The target was prefoldin subunit beta from Pyrobaculum neutrophilum.

Target sequence: MAQIPPSLQDLVNRFNQAQAQLQSVLLRKQQYEAELKEVEKALAEIEKLPQDAKIYKSVGNFLIPQTKDAALQELKERKELLELHAKTLTRQESMLREQIDKLRDEINKELGKLRGGAQEAAKGGS

Starting nanobody (VHH), numbered sequentially along the chain: DVQLVESGGGLVQPGGSLRLSCAASGFIDDIYRMGWFRQAPGKEREFIGSIYIRTKIAFYAVSEKGRFTISRDNSKNTLYLQMNSLRPEDTAVYYCAADLSGDDPPDEWYWGQGTLVTVSS

Backbone model:
């Protein structure tokens, strides 16, 4: 049985690194998507209110009044930002998943070469 | 699952004040908003107010007329209801509620067991 080749060790290291990056991306994406859903619910509730409705924003222990138009504008701008972040993370997720799949295939090919060589050596040297 | 435990209810004289607490535990990351409701004997459950967790936008029922204030301690996952200038008609079981719905509509509220507030001389 030969020692693990440096090329195989490099593939495994890159695979592990890509998986760690994927987990970070998925966590951040989940956080943005949760806030996006909350923003959408708040927008829907505010849109049902009359124009002169009083809406409050909690800052620490204080409630600060906002007009309907101000609340809608702030939330719509926040929504656009959250959608951009989520789209970027979705692209990063796809790239990382493809990279992981390719590295897995390369690792499996290198492992097949090691098993083939070990099987040939066992037949000849037994 | 989310568990909500209310506390702070009791007997108070007219004009008095109470502060109710609601501790949330379990899968609290799924909560989008929390709120307070009350139910007087023989009446339907009545909305008092709510607050969205991430945006911190709060909504109050008009009937409370500024006597009640909702606040939240993020570090303890605790929702508060400060009630001032209490009147006999405020006598009710007060419920904490959490909205875990990922989709709109309709919202489904998860309820605590309630805490009794009695306003009487």
């Amino acid at each position: 049985m030969a020692q693990i080749p440096p090329s195989l060790q490099d593939l495994v290291n890159r695979f592990n690194q890509a998986q760690a990056q994927l987990q970070s991306v998925l966590l951040r994406k989940q956080q943005y998507e949760a806030e996006l859903k909350e923003v959408e619910k708040a927008l829907a509730e505010i849109e049902k209110l009359p124009q002169d409705a009083k809406i409050y924003k909690s800052v620490g222990n204080f409630l600060i009044p906002q007009t309907k138009d101000a609340a809608l504008q702030e939330l719509k701008e926040r929504k656009e930002l959250l959608e951009l972040h989520a789209k970027t993370l979705t692209r990063q997720e796809s790239m990382l998943r493809e990279q992981i799949d390719k590295l897995r295939d390369e690792i499996n090919k290198e492992l097949g070469k090691l098993r083939g060589g070990a099987q040939e050596a066992a037949k000849g040297g037994s | 699952d989310v568990q909500l435990v209310e506390s702070g209810g009791g007997l108070v004289q007219p004009g008095g004040s109470l502060r109710l607490s609601c501790a949330a535990s379990g899968f609290i990351d799924d909560i989008y908003r929390m709120g307070w409701f009350r139910q007087a004997p023989g009446k339907e459950r009545e909305f008092i107010g709510s607050i969205y967790i991430r945006t911190k936008i709060a909504f109050y029922a008009v009937s409370e007329k500024g006597r009640f204030t909702i606040s939240r301690d993020n570090s303890k996952n605790t929702l508060y209801l400060q009630m001032n200038s209490l009147r006999p008609e405020d006598t009710a079981v007060y419920y904490c509620a959490a909205d875990l719905s990922g989709d709109d509509p309709p919202d489904e509220w998860y309820w605590g067991q309630g805490t009794l507030v009695t306003v009487s001389s």

All structures below, and all gains, losses and ties in binding, were computed rather than measured.

## Variant 1: R54Y

Taken alone, R54Y was predicted to bind the target less tightly than the starting design. In the binder's CDR2, R54 had lain against the target's helical residues A34, E35 and E38, holding E38 through a salt bridge and a backbone hydrogen bond. The tyrosine variant could not be placed reliably on the target, but losing a positive charge beside two glutamates was a plausible cause. The starting design remained the current lead.

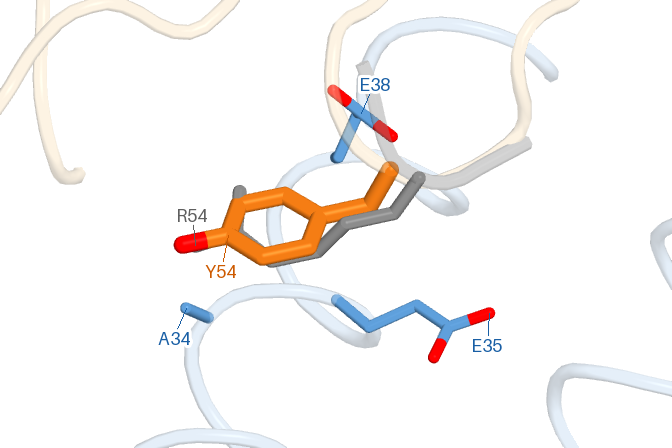
R54Y beside target A34, E35 and E38, with the old side chain in gray, the new one in orange and target residues in blue. Dashes in these pictures mark polar contacts in a single prediction; the description keeps to bonds found in a majority of the models.

## Variant 2: A58I

With A58I made, the prediction was that binding would probably improve. Position 58 in CDR2 paired backbone to backbone with Y56 on a target strand, and isoleucine kept that hydrogen bond. Alanine's packing against Y56 disappeared, as did the contacts of binder T55 with target V39 and binder Y60 with target L63.

The contacts therefore did not explain the gain. Beta-branched residues favor an extended backbone, so isoleucine may have steadied the strand pairing. A58I was carried forward.

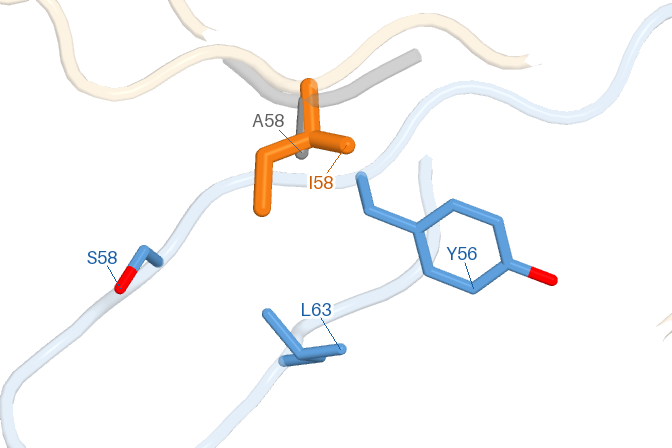
A58I with target Y56, S58 and L63.

## Variant 3: R54V

In this model, R54V appeared to leave the binder far worse at binding than the current lead. No dependable bound structure emerged. Valine is short and uncharged, so it could not reproduce the salt bridge to target E38 and was unlikely to cover A34 and E35 as arginine had. Together with the tyrosine result, this suggested that the acidic patch preferred a long, positive side chain. R54 was kept.

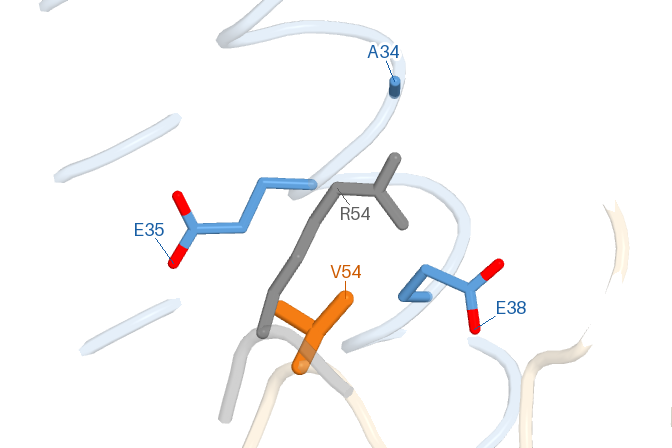
R54V with target A34, E35 and E38.

## Variant 4: S50I

S50I appeared to impair predicted binding severely. S50 in CDR2 had only grazed target E45, and the variant's position on the target was too uncertain to interpret. So slight a contact could hardly account for the loss. One possibility was that the larger, nonpolar side chain crowded the spot where binder R33 and Y52 met E45. The replacement was dropped.

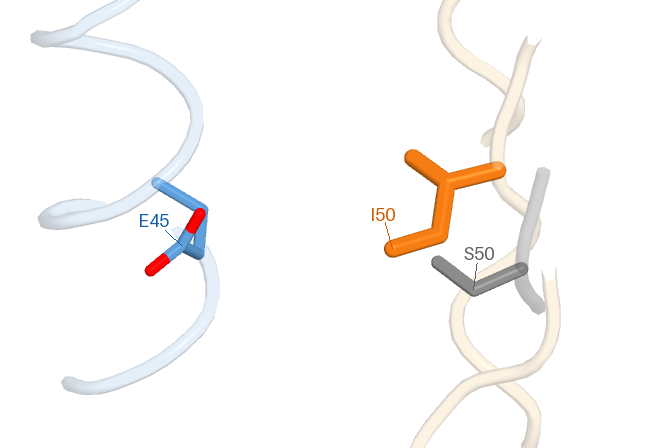
S50I with target E45.

## Variant 5: D99N

As a result of D99N, computed affinity fell sharply. D99 in CDR3 had formed a salt bridge with target K41. Asparagine has nearly the same shape but no charge, so losing that pairing may have mattered in this background. Without a trustworthy model of the complex, the cause stayed open, and the current lead was unchanged.

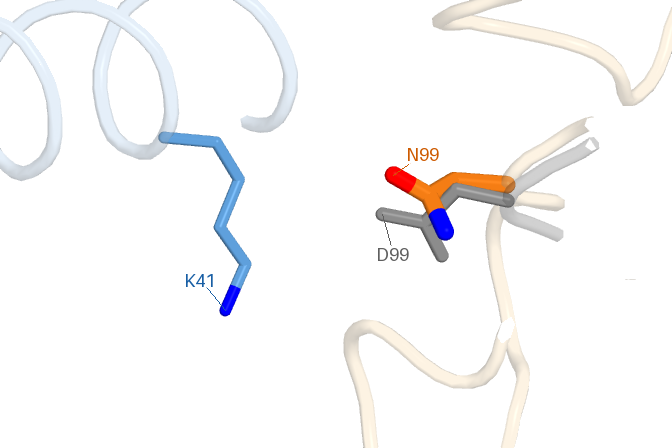
D99N with target K41.

## Variant 6: Y52A

On its own, Y52A was expected to bind far less tightly than the current lead. The ring of Y52 in CDR2 had rested on E38, K41 and A42 of the target helix, and the residue also hydrogen-bonded to E45. Alanine offered neither the broad surface nor the hydroxyl, which probably explained why no convincing complex was found. Y52 was retained.

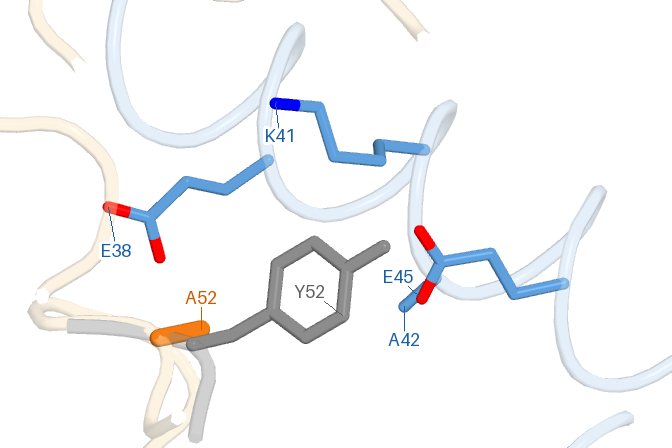
Y52A with target E38, K41, A42 and E45.

## Variant 7: Y52N

If Y52N were made, the model indicated, binding would be badly compromised. Again the binder found no well-defined place on the target. Asparagine can donate hydrogen bonds, but it was probably too short to reach target E45 while covering E38, K41 and A42. Polarity alone seemed no substitute for tyrosine's ring and reach, and the variant was set aside.

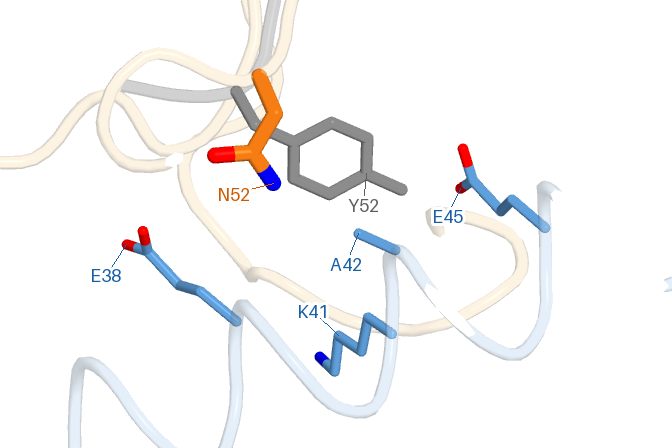
Y52N with target E38, K41, A42 and E45.

## Variant 8: Y32R

In this model, Y32R left the binder about as good at binding as the current lead. Y32 in CDR1 had lain along target A34, K37 and E38. Arginine instead touched E38 and K41, bringing its positive charge close to that of the lysine. Meanwhile, target K41 exchanged its salt bridge with binder D99 for one with binder D107. These shifts may have roughly cancelled, and the current lead kept Y32.

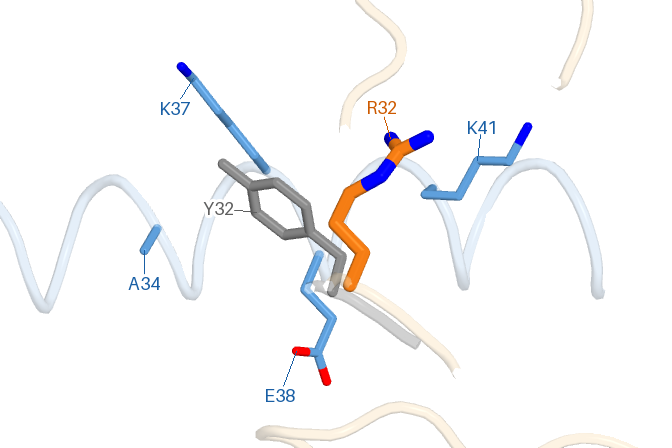
Y32R with target A34, K37, E38 and K41.

## Variant 9: S101L

S101L appeared to improve modelled binding. S101 in CDR3 had made only glancing contact with target K41, whereas leucine settled against A34, K37 and K41. Alanine's methyl group and the hydrocarbon stems of the lysines offered a nonpolar surface that likely suited it.

Binder framework residue Y60 also gained packing and a backbone-to-backbone hydrogen bond with target K54. Binder Y32 lost its contact with target K37, and binder D99 its salt bridge with target K41. The current lead became A58I/S101L.

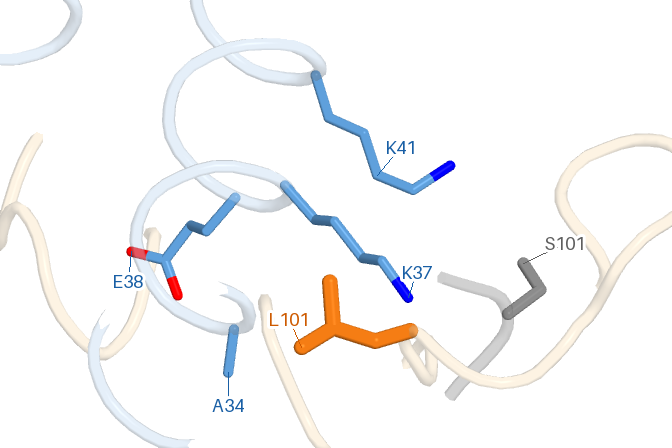
S101L with target A34, K37, E38 and K41.

## Variant 10: I58W

As a result of I58W, predicted affinity decreased. In the current lead, binder I58 both hydrogen-bonded to the backbone of target Y56 and rested against that residue. Tryptophan kept the bond but leaned on target S58 and L63 instead, while binder T55 regained contact with target V39. The added contacts brought no net benefit, consistent with this position favoring a beta-branched residue over sheer bulk. I58 stayed.

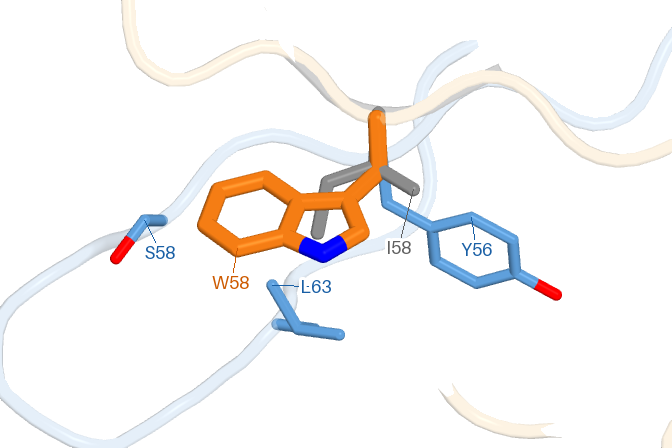
I58W with target Y56, S58 and L63.

## Variant 11: R33N

Taken alone, R33N was predicted to bind much less tightly than the current lead. R33 in CDR1 had formed a salt bridge with target E45, while asparagine made no lasting contact with the target. Binder Y52 also lost its hydrogen bond to E45 and its packing against target K41 and E45. Arginine thus seemed both to pair with the glutamate and to hold it where the tyrosine could engage it. The replacement was not kept.

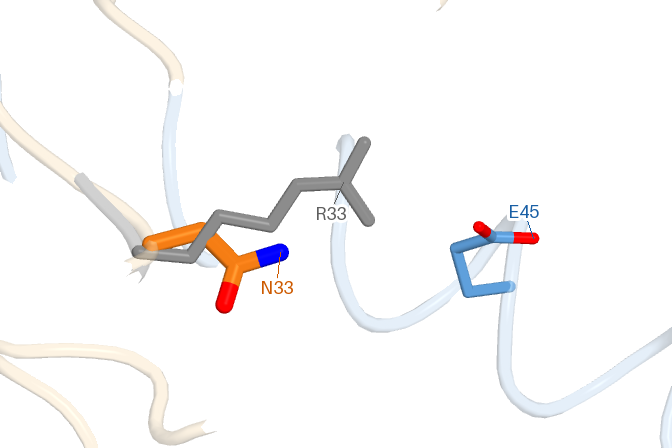
R33N with target E45.

## Variant 12: I53V

With I53V made, computed binding was essentially untouched. Both isoleucine and valine at this CDR2 position merely brushed target E38, so shortening the side chain by one carbon probably cost little. Binder V62 picked up a backbone hydrogen bond to target K54 without evident benefit. The current lead retained I53.

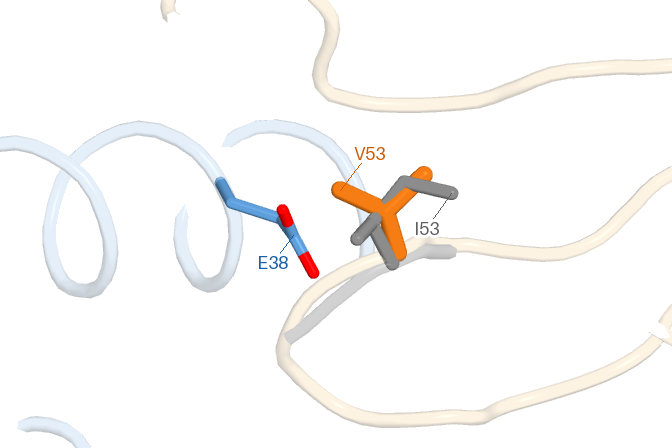
I53V with target E38.

## Variant 13: D99R

In this model, D99R appeared to leave the binder better at binding the target. After S101L, binder D99 no longer had a consistent partner on the target, and arginine in its place formed a salt bridge with E45. Binder Y32 gained a hydrogen bond and packing with the same glutamate, and binder Y52 reached target I46. In exchange, binder Y52 and L101 lost contact with target K41, and binder F59 with E45.

The contrast with D99N suggested that position 99 benefited from a charge able to pair with either K41 or E45, which asparagine lacked, although the two replacements were made in different backgrounds. D99R joined the current lead.

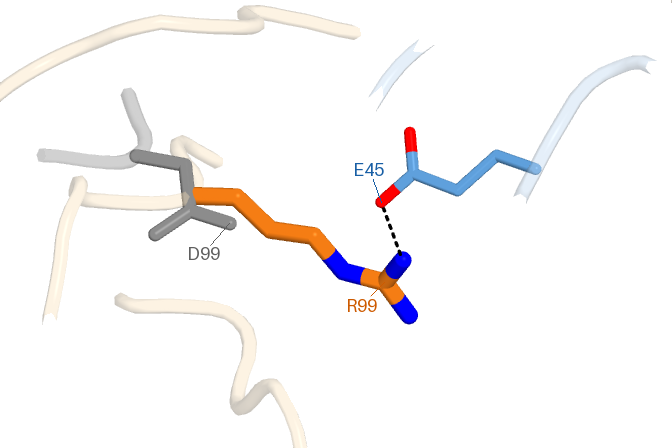
D99R with target E45.

## Variant 14: D107G

D107G appeared to have little or no effect on predicted binding. D107 in CDR3 had formed a salt bridge with target K41 but also sat near the negative charge of target E45. Glycine made no persistent contact, so an attraction and a repulsion were removed together and may have offset each other. Binder L101 gained a contact with target E38. The replacement was not carried forward.

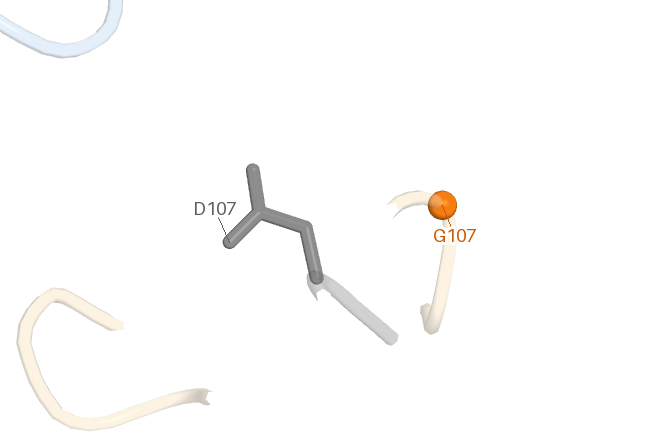
D107G, with the old binder laid onto the new pose and no target residue near enough to be drawn.

## Variant 15: R33H

As a result of R33H, modelled affinity decreased. Histidine, shorter than arginine and mostly neutral, only skimmed target E45 where R33 had made a salt bridge. Binder Y32 lost its hydrogen bond and packing with E45, and binder Y52 lost contact with target I46. A new backbone hydrogen bond from binder I53 to target E38 and renewed contact between binder F59 and E45 apparently did not compensate. As with asparagine, removing arginine seemed to unsettle the group around E45, and R33 was kept.

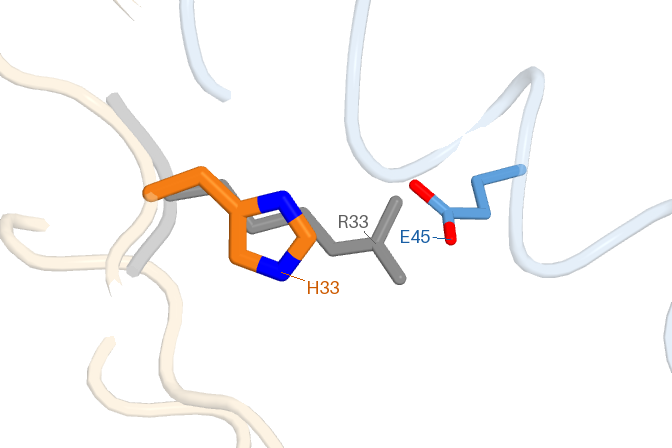
R33H with target E45.

## The best design

The best design overall was A58I/D99R/S101L. It was predicted to bind far better than the starting nanobody, and its interface was modelled with confidence.

Final sequence: DVQLVESGGGLVQPGGSLRLSCAASGFIDDIYRMGWFRQAPGKEREFIGSIYIRTKIIFYAVSEKGRFTISRDNSKNTLYLQMNSLRPEDTAVYYCAARLLGDDPPDEWYWGQGTLVTVSS

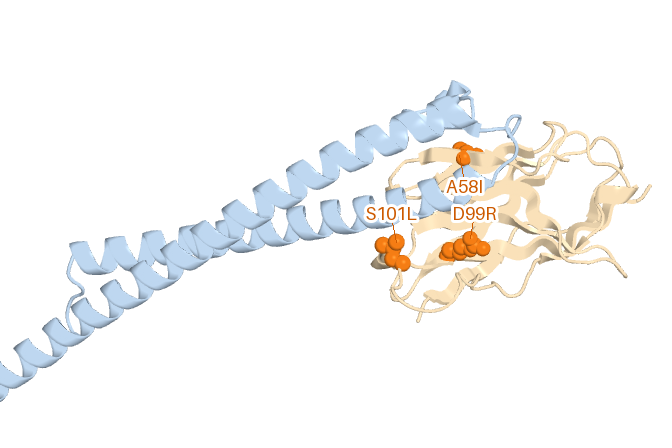
The whole final complex, with the target in pale blue, the binder in pale orange and the side chains changed by A58I/D99R/S101L as orange spheres.

## What this target wanted from a binder

The predictions favored long, positive side chains facing the glutamates of the target helix: binder R54 at E38, and binder R33 and R99 at E45. They also favored tyrosine at binder position 52, lying along the helix and hydrogen-bonding to E45, and leucine at 101 against target A34 and K37.

Beside the helix, binder K56, I58 and Y60 paired through their backbones with target S58, Y56 and K54. The nonpolar binder residues I57 and F59 between them covered target I46, L49, I55 and L75. At binder position 58, beta-branched isoleucine was preferred to both alanine and tryptophan.

Binder positions 32, 53 and 107 each tolerated the one replacement tried. The predictions argued against removing the charge at 33 or 54, shrinking Y52, putting isoleucine in place of the small S50, or using neutral asparagine at 99.